# An antibody Fv against a RING-type domain

The covered surface on this Actinomycetes RING-type domain-containing protein is mostly loop, with a short helix and some stretches of strand. It mixes tyrosines, aliphatic side chains, acidic groups and exposed backbone.

Target: MGYGYYTVITRDGREIEAGYLVSAECDRSACEVTIDRGLDALCGETPGGDEYGCGRYFCDTDLFILPCGHQVCGRCRHRHQC

Starting Fv: VH: EVQLVESGGGLVQPKGSLKLSCAASGFTFSSITMNWVRQAPGKGLEWVARIDSKFYNYVTYYADSVKDRFTISRDDSQSMLYLQMNNLKTEDTAMYYCVRYTWVYWGQGTSVTVSS VL: DIQMTQSPASLSASVGETVTITCRASGNIGRKLAWFQQKQGKSPQLLVYNAAKLLDGVPSRFSGSGSGTQYSLKINSLQPEDFGSYYCQHTYNPPYTFGGGTKLEIK

In silico complex, binder last:
Amino acid sequence: MGYGYYTVITRDGREIEAGYLVSAECDRSACEVTIDRGLDALCGETPGGDEYGCGRYFCDTDLFILPCGHQVCGRCRHRHQC
Amino acid sequence: EVQLVESGGGLVQPKGSLKLSCAASGFTFSSITMNWVRQAPGKGLEWVARIDSKFYNYVTYYADSVKDRFTISRDDSQSMLYLQMNNLKTEDTAMYYCVRYTWVYWGQGTSVTVSS
Amino acid sequence: DIQMTQSPASLSASVGETVTITCRASGNIGRKLAWFQQKQGKSPQLLVYNAAKLLDGVPSRFSGSGSGTQYSLKINSLQPEDFGSYYCQHTYNPPYTFGGGTKLEIK
């Protein structure tokens, strides 16, 4: 694979592991699906959150593309209208 | 609203160089991962390169067909995406698209012809 | 790298028919599969993402399905505006490879 994990810095200064080889559970409450923490699993554009999404990581079931092109989880989909 | 406008295409000889630009507007460019995708005349789509946002440390990825010849870069202060293309080959002849991740927004493309 | 094998390469169908286009991935892509429509002289347009989710504004006669390595795009009740080329793309990990495309021609 041409991929690996890497450390990203959230807006609030926390270090988190992100990348296509970093496995974790989906962040939706009660979801046990294992996902790879990468851009394709991120709610919003910034790990840890921004004006578009909460910055947590979700499985494909819990992710949606808004008309404005941002990917968000179900909760953030309800809170944002674009 | 969201706009991606490519420029810099043209006619160039084999082994030459060309730098493509994409002017972005209508969104916070510095937060968004960007891609180049190309399409040879009468052919299918081929992903070329990706550059991450500052939040993913500007990491770059390249298709094997362009690795070591092409360099993707960005200028967040001017909301510009670039593709420096060196040692061009006739098979690089294509329409080049600037594409915003999550693949919803594509530019109109800029045409590159590599011919003697 | 994951290769996408798309079939058929071309397809002729009449208005009102139902057509199915398929893509096979050389490895598991976790349902990170997109379908695009491209009309002559235009940029590609996203139709389906994550295998089965329809982008808002895309007609409901389009539907995607699949998991693992096998994926399909179905177009029910084909309309004249549906002609053009269709591409699958995996969006799992770079390189984000595309299928070879399907040219859909209306009889």

Numbering is sequential along each chain. Binder residues are marked VH or VL, and unmarked residues are the target's. All structures and effects are computed, and none has been confirmed by experiment.

## Around Tyr20 and Leu39

Q: VL Gly30 grazes Asp60, and VL Asn93 rests against Tyr3 and Tyr20. What does VL G30D/N93V do?

A: The predicted effect is about neutral, and the starting design stays. VL Asp30 finds no steady partner, and VL Val93 keeps only Tyr20, so the lost contacts seem dispensable here.

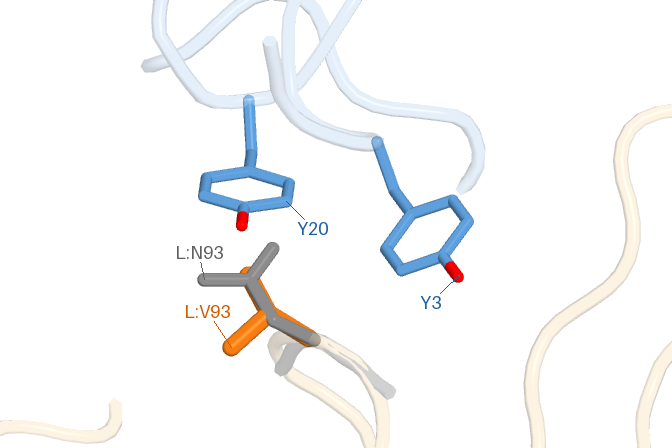
VL N93V beside Tyr3 and Tyr20, with the old side chain gray, the new one orange and target residues blue. Dashes in these pictures mark polar contacts in a single prediction; some don't hold up in repeat predictions, and the text doesn't count them.

Q: VH Ser53 has no steady contact, and VL Thr91 brushes Asp40. How does VH S53N with VL T91S fare?

A: The modelled interface improves, and both changes are carried forward. VH Asn53 just reaches Leu39 and Glu45, while VL Ser91 still brushes Asp40. VH Asp52 gains a hydrogen bond to Tyr20, suggesting that CDR-H2 settles more favorably.

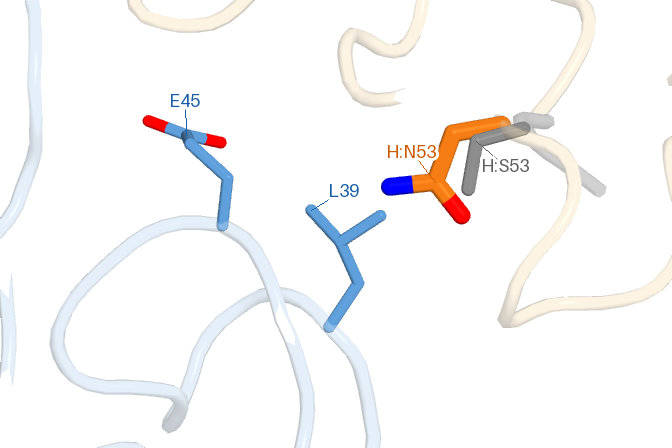
VH S53N near Leu39 and Glu45, with the old binder laid onto the new pose.

Q: VH Ile32 lies against Glu45, and VH Thr33 against Leu39. What follows from VH I32T/T33D?

A: The mutant is predicted to bind far worse and is dropped. It cannot be placed reliably on the target. A carboxylate beside nonpolar Leu39 could be costly, as could losing the isoleucine's bulk.

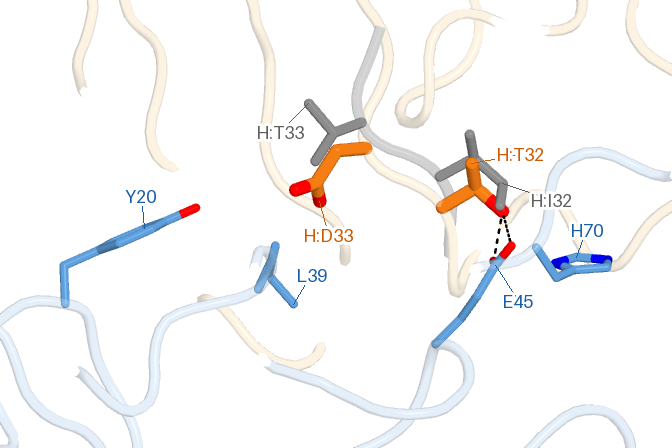
VH I32T/T33D with Tyr20, Leu39, Glu45 and His70.

## Around Gly69, Asp40 and Asp60

Q: VH Arg100 hydrogen-bonds to the Cys68 backbone, and VH Val104 sits against Gly69. What about VH R100Q/V104T?

A: The pair underperforms in silico and is set aside. VH Gln100 bonds to the Gly69 backbone instead, and VH Thr104 keeps the Gly69 contact. This loop may prefer arginine's reach or valine's nonpolar surface.

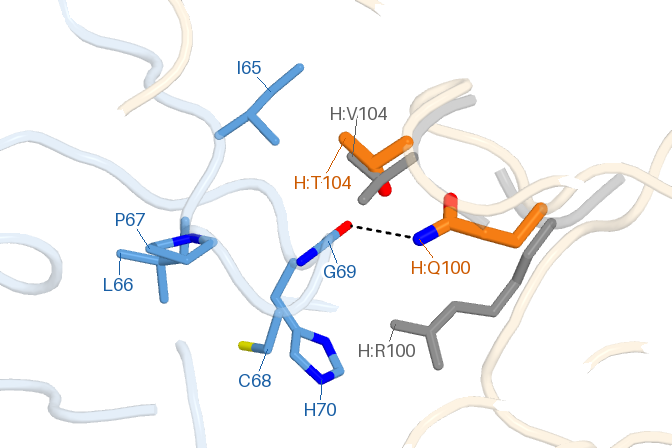
VH R100Q/V104T along the stretch from Ile65 to His70.

Q: VH Thr33 contacts Leu39, and VL Lys32 now forms a salt bridge with Asp60. How does VH T33S with VL K32R compare?

A: It is predicted to strengthen binding and becomes the best design so far. VH Ser33 only grazes Leu39. VL Arg32 bonds to the backbones of Asp40 and Phe58 and lies against Ala41, Cys59 and Asp60. Its guanidinium can donate to several carbonyls at once, a plausible benefit, though the serine may also contribute.

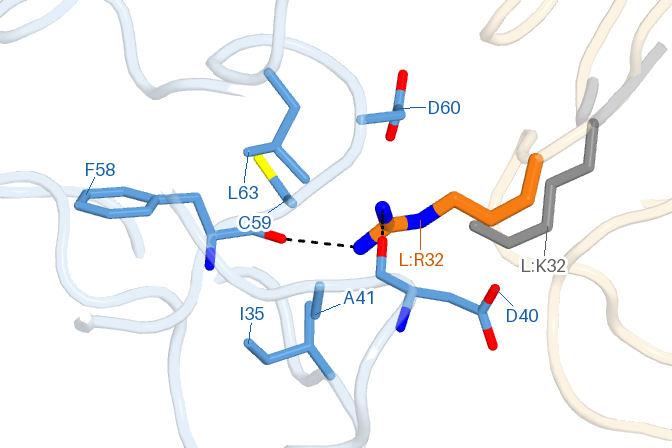
VL K32R among Asp40, Ala41, Phe58, Cys59 and Asp60.

Q: VH Val104 lightly touches Ile65 and Gly69, while VL Leu54 has no steady partner. What happens with VH V104P and VL L54R?

A: The modelled interface deteriorates sharply, so neither is kept. Both positions contact the target much as before, but VH Arg100 and VH Asn53 lose their bonds to its backbone. Proline may distort CDR-H3, or arginine may unsettle CDR-L2.

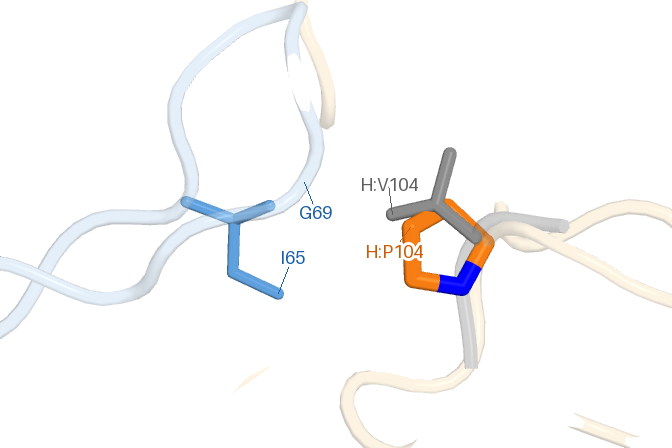
VH V104P beside Ile65 and Gly69.

Q: VH Tyr56 nestles among Tyr6, Leu39, Leu42 and Pro47, and VL Arg32 bonds to the Asp40 and Phe58 backbones. What does VH Y56F with VL R32H do?

A: The predicted effect is strongly negative, and the mutant is discarded. VH Phe56 keeps all four neighbors, whereas VL His32 merely rests on Asp40. The shorter, largely neutral histidine is the likelier cause, although the missing hydroxyl could matter too.

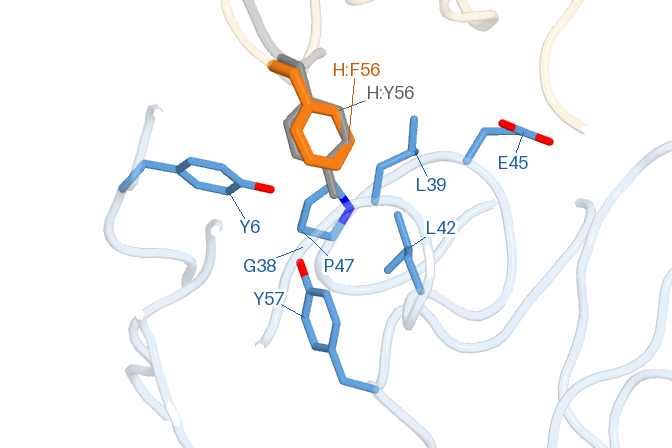
VH Y56F among Tyr6, Leu39, Leu42 and Pro47.

Q: VH Ser30 makes no steady contact, while VH Tyr101 touches Leu39 and hydrogen-bonds to Asp40. How does VH S30E/Y101H perform?

A: It outperforms the best design so far in silico and replaces it. VH Glu30 stays clear of the target, and VH His101 keeps only Leu39. VL Lys53 gains packing on Thr61, but VL Arg32 loses its Asp40 bond, so the contacts do not explain the gain.

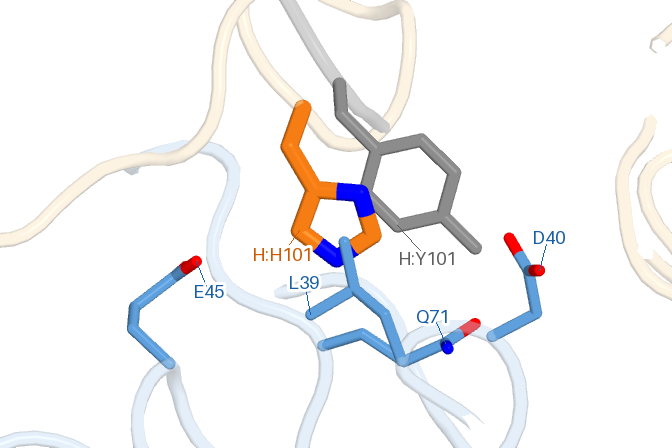
VH Y101H near Leu39, Asp40, Glu45 and Gln71.

## Where VL meets the target

Q: VL Ser91 skims Asp40, and VL Pro94 leans on Tyr20. What comes of VL S91Y/P94M?

A: It is predicted to weaken binding greatly and is not retained. VL Tyr91 presses on Asp40 and VL Met94 reaches both Tyr3 and Tyr20, but VL Tyr92 loses its bond to Asp36. Added bulk or the loss of proline's rigidity may reshape CDR-L3.

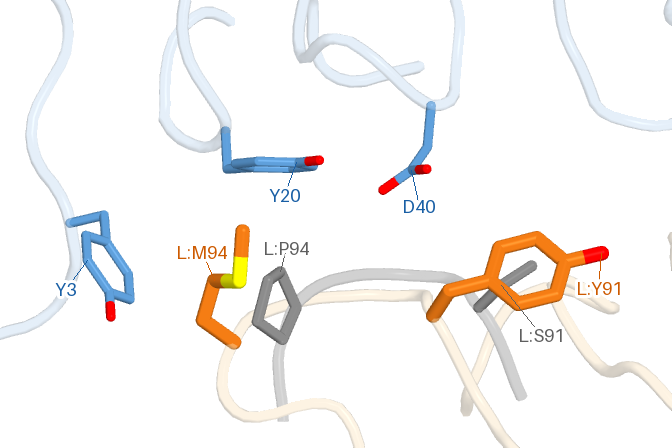
VL S91Y/P94M with Tyr3, Tyr20 and Asp40.

Q: VL Tyr49 covers Phe64 and Ile65 and bonds to the latter's backbone. VL Asn93 touches Tyr20 and now bonds to Tyr3. What about VL Y49W/N93T?

A: The mutant underperforms by a wide margin in silico and is dropped. VL Trp49 keeps Ile65 and bonds to Gln71, but loses Phe64 and the backbone bond. VL Thr93 loses Tyr3, as valine did earlier at no evident cost. VL Leu55 also leaves Ile65, suggesting that the indole crowds this strand.

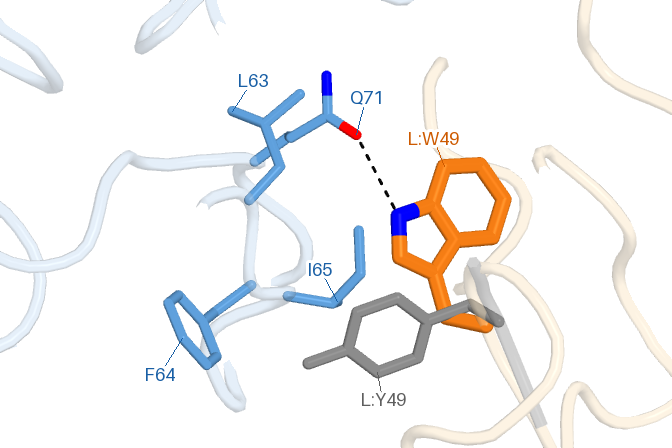
VL Y49W beside Leu63, Phe64, Ile65 and Gln71.

Q: VL Arg31 forms a salt bridge with Asp60, and VL Ser91 brushes Asp40. How does VL R31P/S91T fare?

A: Predicted binding is about unchanged, and the best design so far stays. VL Pro31 still touches Asp60, VL Thr91 still brushes Asp40, and VL Arg32 regains its Asp40 backbone bond. The salt bridge appears replaceable.

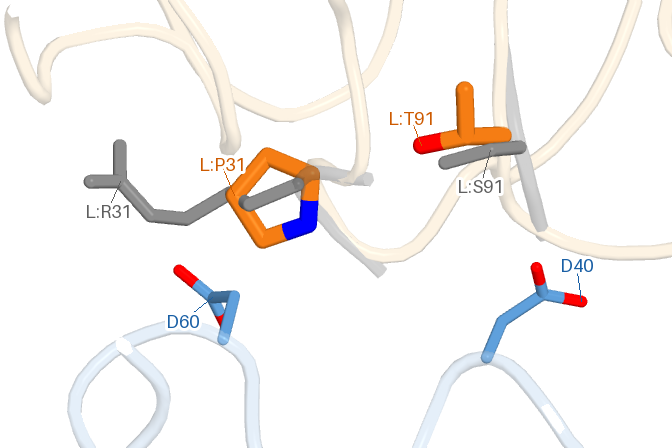
VL R31P/S91T with Asp40 and Asp60.

Q: VH His101 rests on Leu39, and VL Asn93 contacts Tyr3 and Tyr20. What follows from VH H101N with VL N93D?

A: The modelled interface deteriorates badly, and both are discarded. VH Asn101 only skims Leu39, Asp40 and Gly69, while VL Asp93 keeps just Tyr20. The bonds from VH Arg50 to Tyr20 and VL Tyr92 to Asp36 disappear. Leu39 may need a ring against it, or this acidic face may repel another carboxylate.

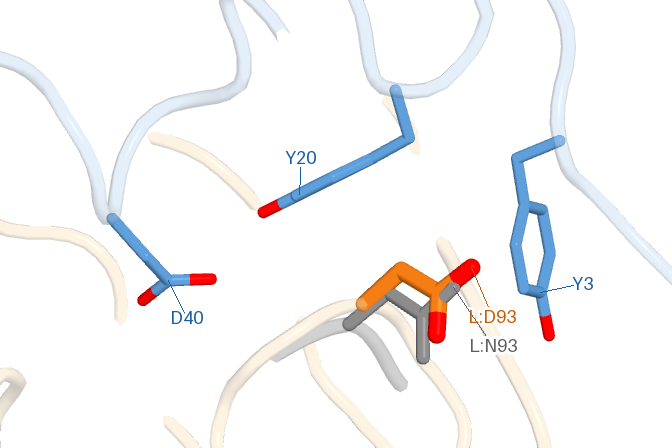
VL N93D with Tyr3, Tyr20 and Asp40.

Q: VL Tyr49 packs against Phe64 and Ile65 and bonds to the Ile65 backbone, while VL Leu55 also touches Ile65. What does VL Y49F/L55V do?

A: The mutant is predicted to bind much worse and is set aside. VL Phe49 keeps the packing without the bond, and the shorter VL Val55 loses steady contact. Either loss could loosen the hold on Ile65.

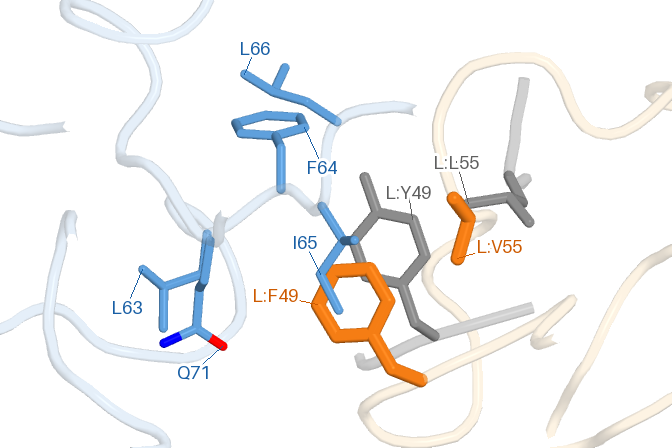
VL Y49F/L55V beside Leu63, Phe64, Ile65 and Leu66.

Q: VH Thr102 bonds to the Gly69 backbone, and VL Tyr49 to that of Ile65. What happens with VH T102P and VL Y49F?

A: The predicted effect is roughly nil, so the best design so far stands. Both bonds vanish, but VH Pro102 packs against Ile65 and VL Phe49 adds Leu63. This points to VL L55V as the previous mutant's main problem, unless the proline compensates here.

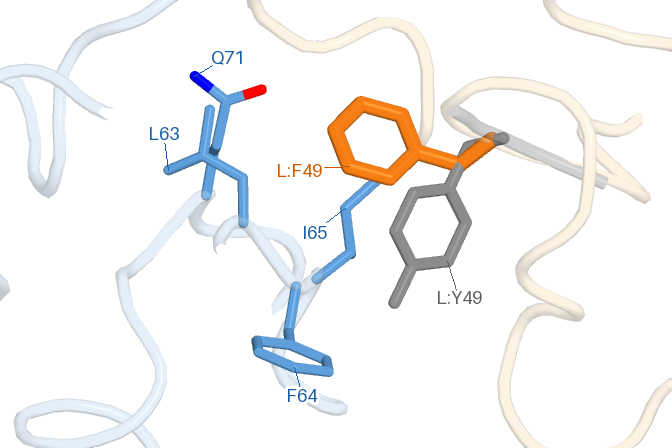
VL Y49F with Leu63, Phe64, Ile65 and Gln71.

Q: VL Asp56 grazes Pro67, and VL Pro94 leans on Tyr20. How does VL D56K/P94R compare?

A: The predicted effect is heavily negative, and neither change is kept. VL Lys56 packs against Pro67, and VL Arg94 keeps Tyr20 and adds a salt bridge to Asp40. However, VH Arg50 leaves Leu39 and VH Tyr105 loses its Pro67 backbone bond. Both mutants lacking VL Pro94 suffer, hinting that its ring shapes the loop, though each has a second change.

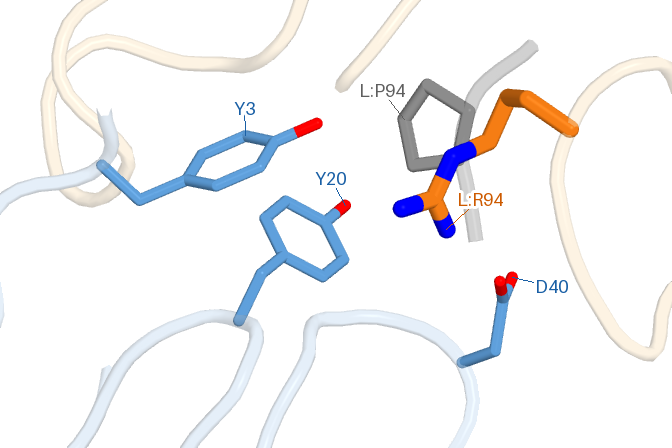
VL P94R with Tyr3, Tyr20 and Asp40.

## What the target wants

The overall best design carries VH S30E/T33S/S53N/Y101H and VL K32R/T91S. It has a confidently modelled interface and is predicted to bind far better than the start.

Final Fv: VH: EVQLVESGGGLVQPKGSLKLSCAASGFTFESISMNWVRQAPGKGLEWVARIDNKFYNYVTYYADSVKDRFTISRDDSQSMLYLQMNNLKTEDTAMYYCVRHTWVYWGQGTSVTVSS VL: DIQMTQSPASLSASVGETVTITCRASGNIGRRLAWFQQKQGKSPQLLVYNAAKLLDGVPSRFSGSGSGTQYSLKINSLQPEDFGSYYCQHSYNPPYTFGGGTKLEIK

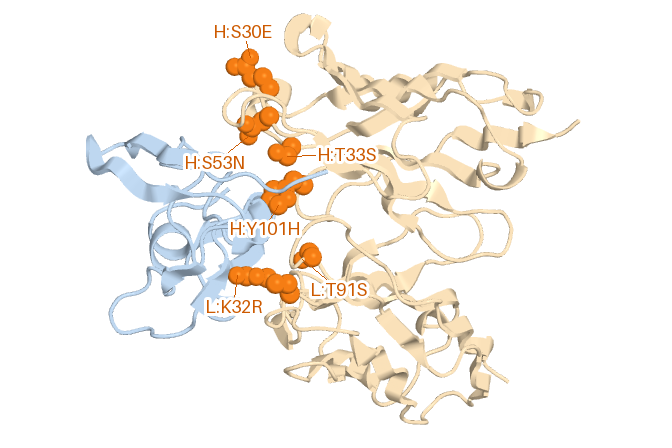
The final complex, with the target pale blue, the binder pale orange and side chains that differ from the start as orange spheres.

Because changes came in pairs, preferences at single positions are inferences. The predictions favor rings around Leu39, at VH 56 and VH 101, and nonpolar cover for Phe64 and Ile65, from tyrosine or phenylalanine at VL 49 and leucine at VL 55. They also favor donors to exposed target backbone: VL Arg32 at Phe58, VH Arg100 at Cys68 and VH Asn53 at Glu45. VL Lys53 plays the same role around Asp60 to Leu63, but is untested.

In CDR-L3, the predictions favor a small residue at VL 91 and proline at VL 94, with VL Tyr92 bonded to Asp36. They argue against carboxylates at VH 33 and VL 93, tryptophan at VL 49, proline at VH 104, and bulky replacements at VL 91 and VL 94, even when these add contacts.